User: The target is a bacterial M15 family metallopeptidase.

Target sequence: MSRFLTPPSLAQLDGVHADLRRVVLRAAAQAAEAGTPFEVTEGRRSLARQRQLVRDGKSRTLQSRHLGGFAVDVVATDGGKPHHRAASYQAIARSFAAAAAAEGVRIRWGGHIKGLFDGRHFELDRVAYPDPTAARLQRRAPAAPADMPAGGPS

Starting minibinder sequence: MKITVVLEKEEADSYVFKLTATHNGKTVTKSVQVPKDRLKRIAEGSDDNLDKLKANLAMFLPAEASEDDVDAAVAALKAALQ

Co-folded model of the target and the binder:
């Protein structure tokens, strides 16, 4: 059990792809040691929930990377309370990039994903981890390089 | 911190804003894309879309930006569309 994520956050990692789970756990340790802890607000999402989010106008697609456990959403915390301070989000992104590099896993930040633009979201790279249907088509076209935002680790 | 936002470009499904932040005499300028639908949902009261926008803006503002500065950036972004 990670000592850097609460039980609700650890529960959100159930059903998350093993490679992404390793990245999240490493990033959580690094972020906590940097004084910028975070919690996981959502990991794998059911199709029923995704359909509800689309009906409620909270999501634009039925093709969410959360469906396969390929994505997590996070929130910066201070004493367990969510906040939106810029330094914390920038440090968390650096922790994710460093953790992904250490684990040999390619990831993308949601703020740079066209059609998503979600700053809480981190997902497995679509070229390295294609959706099952898209995997065969993706081998024919180069993917745009995944990029971390300014202030993320290099 | 002083934050100004102007609409730089309108695309089919998103706006591109020029966000300028000045703090202690230093100025940072960034272009930020925001889905039109996100802003519509925020106007309709969506807390989830608001949180997504705040987290995104936090990545483009100077590291010194507080929660109040992020809130001000959201307000300036909304005002830039009027």
């Amino acid at each position: 059990m990670s000592r850097f994520l609460t039980p609700p956050s650890l529960a959100q990692l159930d059903g998350v792809h093993a490679d992404l789970r390793r990245v999240v756990l490493r990033a959580a340790a690094q972020a906590a040691e940097a004084g910028t802890p975070f919690e996981v607000t959502e990991g794998r999402r059911s199709l029923a929930r995704q359909r509800q989010l689309v009906r409620d106008g909270k999501s634009r697609t039925l093709q969410s990377r959360h469906l396969g456990g390929f994505a997590v959403d996070v929130v910066a915390t201070d004493g367990g309370k969510p906040h939106h301070r810029a330094a914390s989000y920038q440090a968390i992104a650096r922790s994710f990039a460093a953790a992904a590099a250490a684990e040999g896993v390619r990831i993308r930040w949601g703020g740079h994903i066209k059609g998503l633009f979600d700053g809480r979201h981190f997902e497995l790279d679509r070229v390295a981890y294609p959706d099952p249907t898209a995997a065969r088509l993706q081998r024919r076209a180069p993917a745009a390089p995944a990029d971390m935002p300014a202030g993320g680790p290099s | 911190m002083k934050i100004t936002v102007v609409l730089e470009k309108e695309e089919a499904d998103s706006y591109v804003f020029k966000l300028t932040a000045t703090h202690n005499g230093k100025t940072v300028t960034k272009s930020v894309q925001v889905p039109k639908d996100r802003l519509k949902r925020i106007a309709e009261g969506s807390d989830d879309n608001l949180d997504k926008l705040k987290a995104n803006l936090a990545m483009f503002l100077p590291a010194e930006a507080s929660e109040d500065d992020v809130d001000a950036a959201v307000a300036a972004l909304k005002a830039a569309l009027q």

Expert: The structures and binding outcomes here are all predictions from computed models, not measurements.

User: What happens if the binder takes Met59 to Gly and Leu61 to Ala?

Expert: The pair is predicted to be very harmful, leaving no reliable bound arrangement. Met59, in helix 2, lies against the target's Tyr89, Gln90, Ala93, Trp109 and Pro149, while Leu61, in the next loop, makes a backbone hydrogen bond to target Gln90. Glycine removes a largely hydrophobic contact and may loosen the helix, though the two substitutions cannot be judged separately. The starting sequence remains the working design.

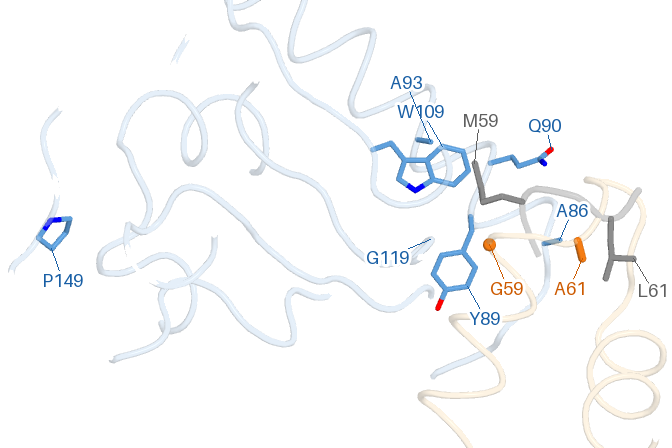
Met59 to Gly and Leu61 to Ala near target Tyr89, Gln90 and Trp109, with old side chains gray, new ones orange and target residues blue. Here and below, any dashes link polar atoms that lie close in one sampled model; the text goes by what most predictions agree on, which may be fewer bonds.

User: What about Leu77 to Ala, in helix 3?

Expert: This is predicted to be severely harmful and is dropped. Neither residue makes steady contact with the target, so the interface offers no explanation. The leucine may support the binder's own core.

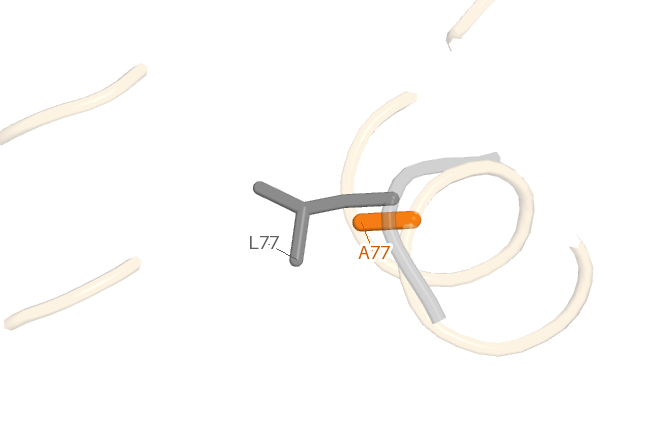
Leu77 to Ala, with no target residue close enough to draw.

User: And Ala63 to Pro with Glu67 to Asp?

Expert: This mutant is predicted to be helpful and becomes the working design. Loop residue 63 keeps its contact and backbone hydrogen bond with target Ala87. In helix 3, Glu67 merely rests against the target's His83, His84 and Arg85, whereas Asp67 adds a hydrogen bond to the His84 backbone and a salt bridge with Arg85. The shorter acid may place its charge better, although proline could also contribute.

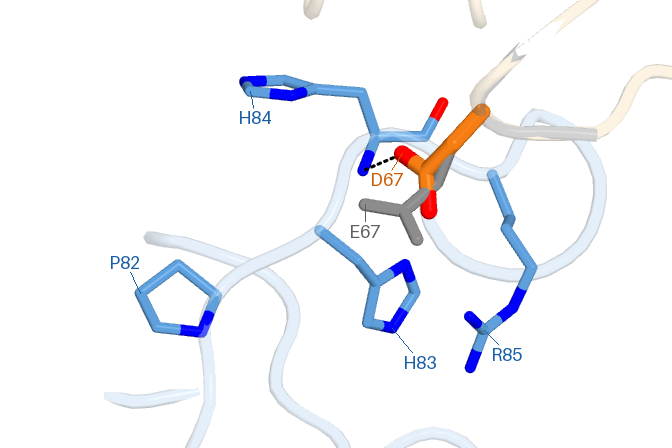
Glu67 to Asp beside target His83, His84 and Arg85.

User: How do Asp37 to Asn, Lys52 to Leu and Ala58 to Leu fare?

Expert: Together they are predicted to be very harmful, and the model cannot place the binder with confidence. In the working design, Asp37 in helix 1 touches target Arg60. In helix 2, Lys52 meets target Asp118 and Arg120, and Ala58 sits against target Ala86 and Tyr89. Lost charges or added bulk could each be responsible.

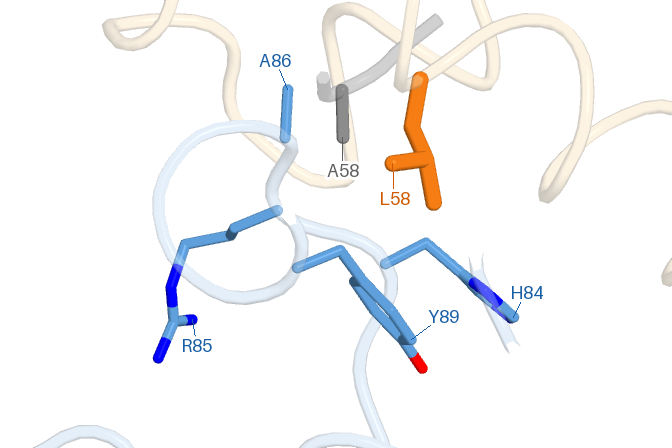
Ala58 to Leu near target Ala86 and Tyr89.

User: Suppose Ala55 to Gly is paired with Asp67 to Glu?

Expert: The combination is predicted to be highly harmful, with no dependable complex. Ala55, in helix 2, nestles against the target's Tyr89, Gly119 and Arg120, and glycine removes its methyl group. Glu67 may give up the aspartate's polar bonds, but the starting design docks with glutamate there, so suspicion falls more on the glycine.

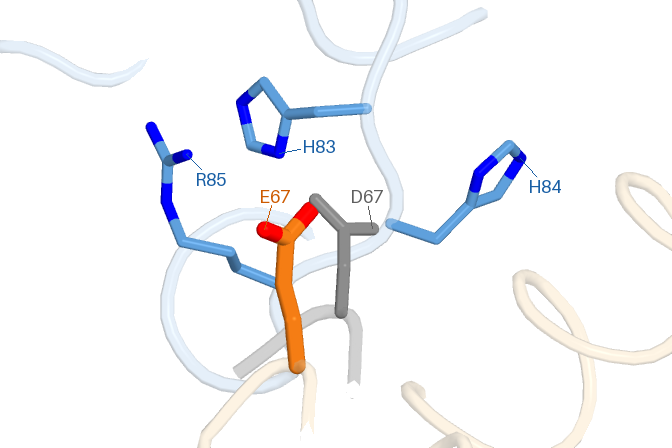
Asp67 to Glu beside target His83, His84 and Arg85.

User: Does Ser46 to Asp matter?

Expert: It is predicted to be harmless, making no real difference, so the working design stays as it is. This loop serine has no steady partner on the target, and aspartate only grazes target Gly57 and Lys58, apparently too lightly to help.

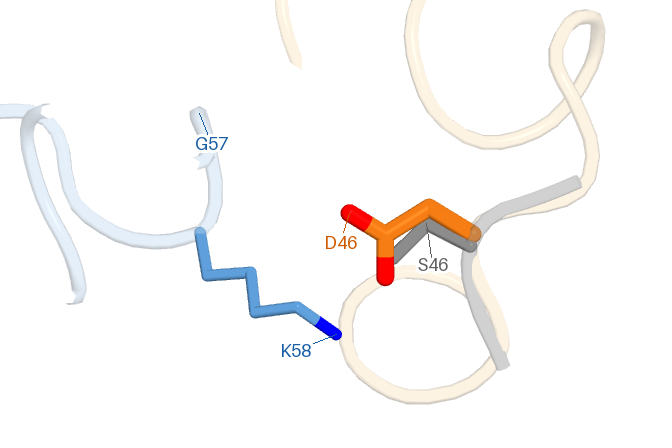
Ser46 to Asp near target Gly57 and Lys58.

User: What if Ser46 to Asp comes with Phe60 to Asn and Pro63 to Ala?

Expert: The trio is predicted to be helpful, and all three are carried forward. Asp46 brushes target Lys58, and Ala63 holds target Ala87 as proline does. At the end of helix 2, Phe60 leans on target Trp109, which Asn60 scarcely reaches, so that aromatic contact seems dispensable. The contacts do not explain the gain. Asp46 is neutral alone, which points toward the other substitutions or the combination.

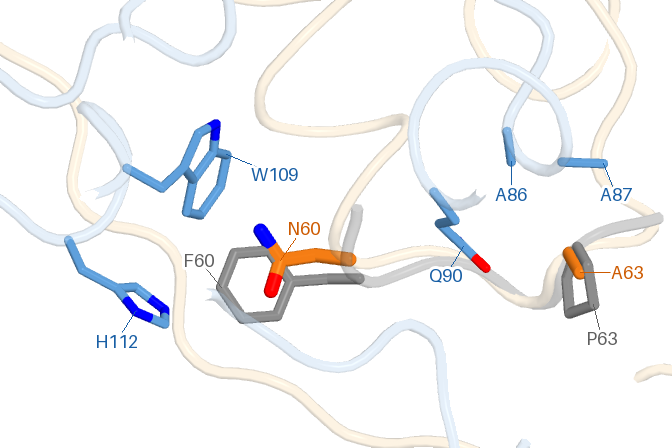
Pro63 to Ala and Phe60 to Asn near target Ala87 and Trp109.

User: What does Lys52 to Arg do?

Expert: Arginine is predicted to be helpful and joins the working design. Like lysine, it lies against target Asp118 and close to the positive charge of target Arg120, but it also forms salt bridges with target Asp73 and Asp118. Its broad guanidinium group can probably span the acids in a way that lysine's amine cannot.

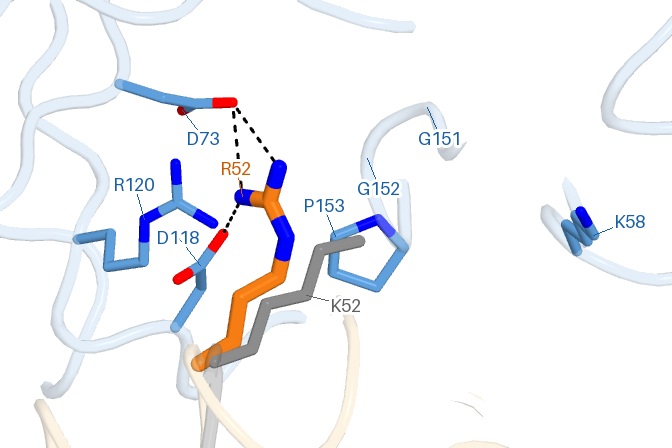
Lys52 to Arg among target Asp73, Asp118 and Arg120.

User: How about Lys54 to Tyr, in helix 2?

Expert: That substitution is predicted to be very harmful, and the binder no longer finds a convincing placement. Lys54 lies along target His84. A rigid ring may fit poorly where a flexible chain can adapt, or the lost charge may matter.

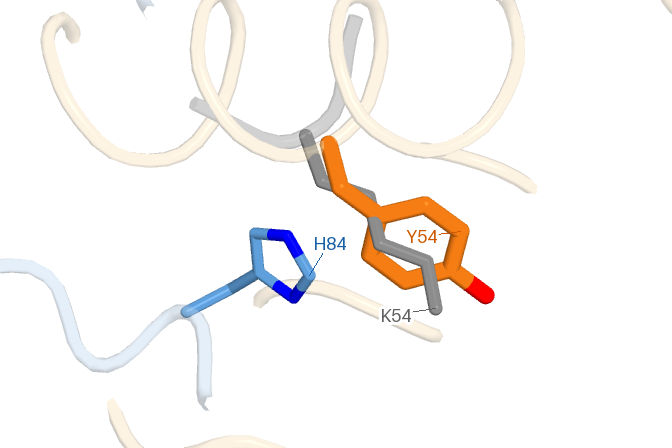
Lys54 to Tyr beside target His84, with the mutant overlaid on the earlier design's pose.

User: And Ala58 to Leu by itself?

Expert: Even alone it is predicted to be severely harmful, with no trustworthy docking. Ala58 fits against target Ala86 and Tyr89 while its backbone hydrogen-bonds to target Gln90. Leucine probably needs more room than this close approach allows, which could also account for the earlier triple mutant containing it.

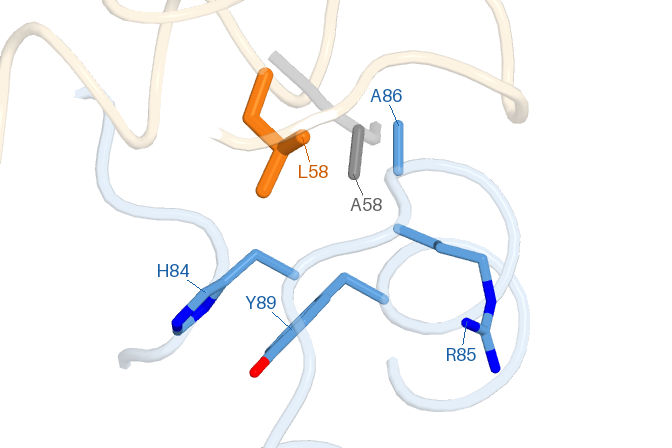
Ala58 to Leu near target His84, Arg85, Ala86 and Tyr89.

User: What comes of Asp48 to Glu, Leu61 to Val and Ala63 to Tyr?

Expert: This set is predicted to be strongly harmful. Asp48, in helix 2, forms a salt bridge with target Arg120, which the longer glutamate hardly touches. Val61 and Tyr63 retain the backbone hydrogen bonds to target Gln90 and Ala87. The lost salt bridge is the visible change, but the loop substitutions may share the blame.

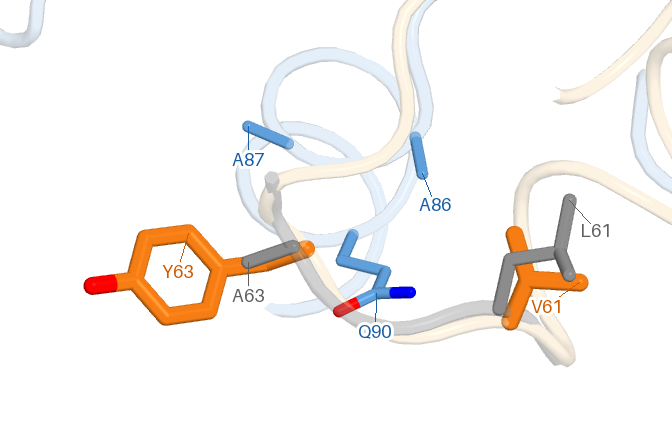
Ala63 to Tyr and Leu61 to Val near target Ala86, Ala87 and Gln90.

User: What is the effect of Arg52 to Phe?

Expert: Phenylalanine is predicted to be very harmful, and the bound arrangement becomes uncertain. It cannot replace arginine's salt bridges to target Asp73 and Asp118. A nonpolar ring would likely leave those acids without a partner.

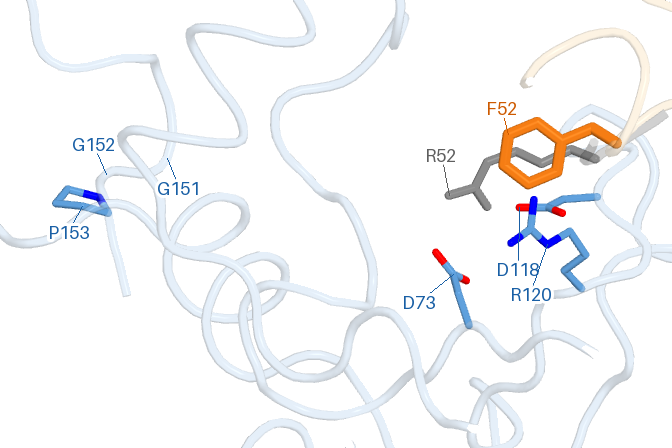
Arg52 to Phe among target Asp73, Asp118 and Arg120.

User: And Leu61 to Ile?

Expert: The swap is predicted to be harmless but brings no gain, so leucine stays. The backbone hydrogen bond to target Gln90 persists, and an aliphatic side chain of the same size seems to serve equally well.

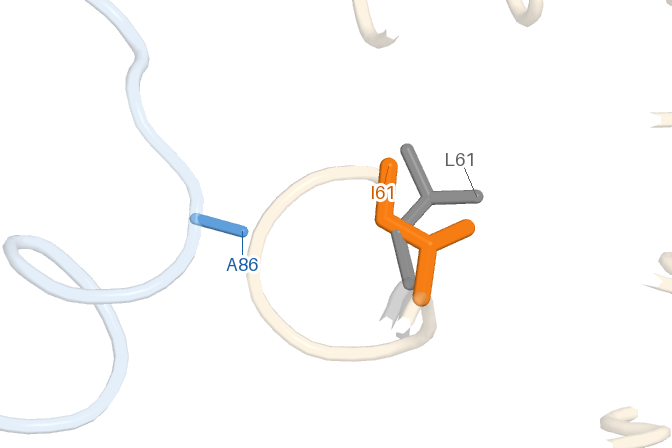
Leu61 to Ile near target Ala86.

User: How does Ala55 to Val turn out?

Expert: It is predicted to be highly harmful. Valine still meets target Tyr89, Gly119 and Arg120, and binder Asp51 gains a hydrogen bond to target His84. However, binder Ala58 loses touch with target Tyr89, and binder Met59 with target Ala93. The branched side chain may wedge helix 2 away from the surface.

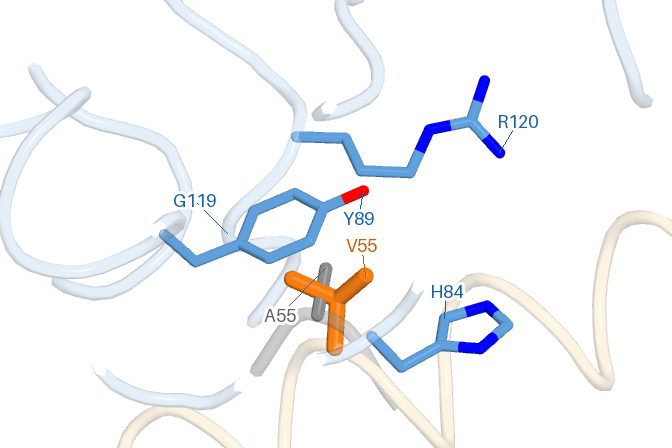
Ala55 to Val against target Tyr89, Gly119 and Arg120.

User: What about Arg52 to Leu with Ala55 to Leu?

Expert: This double mutant is predicted to be very harmful and yields no credible complex. It removes the salt bridges to target Asp73 and Asp118 and adds bulk beside target Tyr89 and Gly119. Given the single substitutions at these positions, either might be enough.

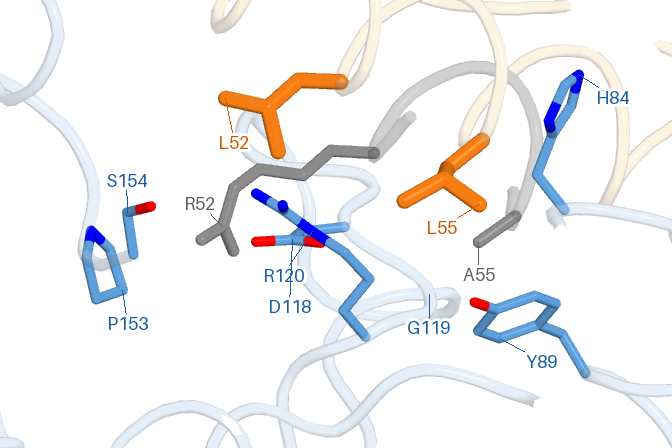
Arg52 to Leu and Ala55 to Leu near target Tyr89, Asp118, Gly119 and Arg120.

User: And Ala55 to Ser?

Expert: Serine is also predicted to be strongly harmful. It touches the same target residues, Tyr89, Gly119 and Arg120, so the contacts leave the loss unexplained. Its hydroxyl may be buried without a partner. Taken with the other mutants, this suggests a site that needs something both small and nonpolar.

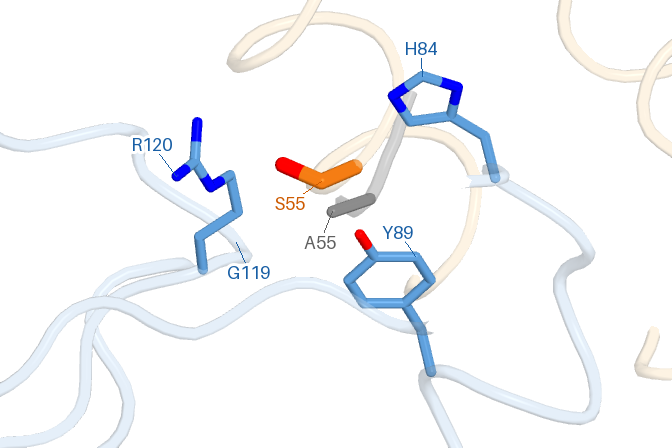
Ala55 to Ser against target Tyr89, Gly119 and Arg120.

User: What does Leu61 to Tyr give?

Expert: The change is predicted to be very harmful, although the backbone bond to target Gln90 survives and binder Asp67 gains a hydrogen bond to the backbone of target Arg85. Those contacts cannot account for the drop. Since isoleucine is tolerated, the larger, more polar ring may disturb the binder's own packing.

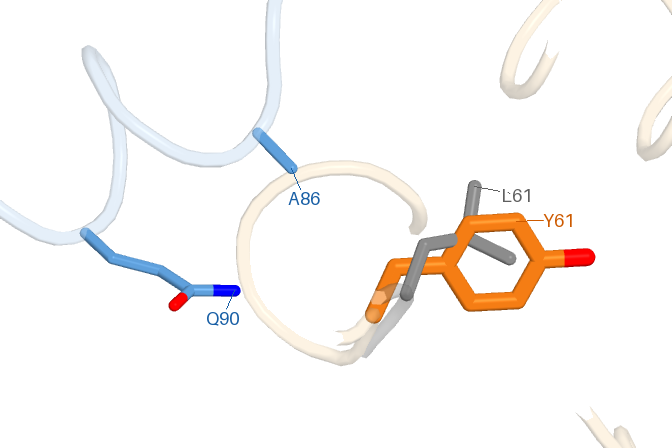
Leu61 to Tyr near target Ala86 and Gln90.

User: How do Gln33 to Phe, Asp48 to Glu and Arg52 to Tyr do together?

Expert: They are predicted to be severely harmful, with no reliable placement on the target. Gln33, in strand 3, normally rests on target Phe117, while Asp48 and Arg52 supply salt bridges to target Arg120, Asp73 and Asp118. Another aromatic at 52 is a likely cause, so little can be concluded about Phe33.

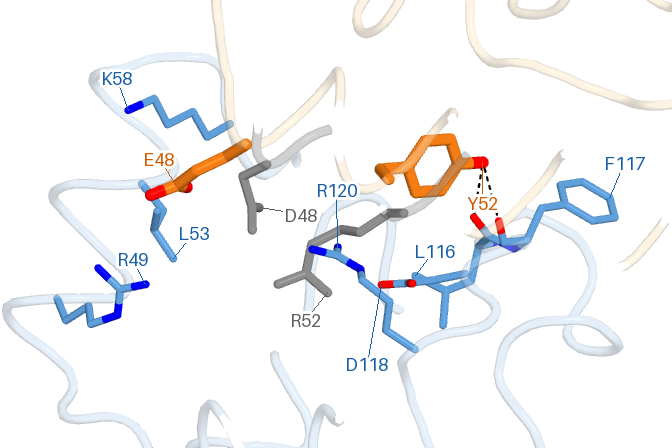
Arg52 to Tyr and Asp48 to Glu near target Phe117, Asp118 and Arg120.

User: And Asn49 to Trp, Lys54 to Asp and Ala58 to His?

Expert: This helix 2 mutant is predicted to be very harmful, again without a convincing complex. Asn49 has no steady target contact, Asp54 reverses the charge beside target His84, and His58 puts a ring where alanine fits against target Ala86 and Tyr89. Crowding at 58 would agree with the leucine result, but is not isolated here.

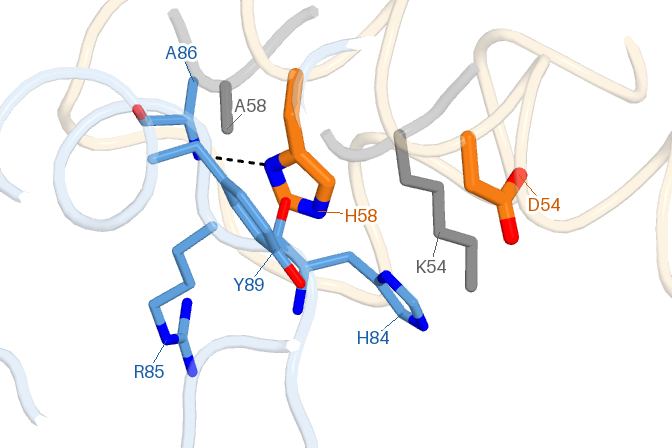
Ala58 to His and Lys54 to Asp near target His84, Ala86 and Tyr89.

User: Which design is best overall, and what does this target want?

Expert: The best carries Ser46 to Asp, Lys52 to Arg, Phe60 to Asn and Glu67 to Asp. It is predicted to bind far better than the start, with a confidently modelled interface.

Final sequence: MKITVVLEKEEADSYVFKLTATHNGKTVTKSVQVPKDRLKRIAEGDDDNLDRLKANLAMNLPAEASDDDVDAAVAALKAALQ

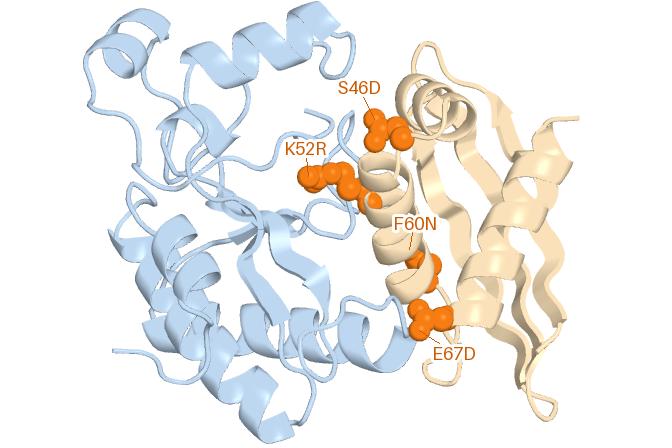
The final complex, with the target pale blue, the binder pale orange and side chains that differ from the start as orange spheres.

The predictions favor a close-fitting helix 2 supported by salt bridges. Binder position 52 prefers arginine, reaching target Asp73 and Asp118, and positions 55 and 58 prefer alanine against the surface around target Tyr89. Lys54 is worth keeping beside target His84. With less certainty, because they change only in combinations, the models favor Met59 against target Tyr89 and Trp109, Asp48 facing target Arg120 and Asp67 facing target Arg85.

Leucine or isoleucine suits binder position 61, and Leu77 appears necessary despite making no steady target contact. Binder Gln33, Pro35 and Arg38 also meet the target's Phe117 loop, and Asp13 and Asp37 pair with target Arg60, though none is tested alone. The predictions argue against uncharged hydrophobic residues at 52, extra bulk at 55 or 58, a hydroxyl at 55, and tyrosine at 54 or 61.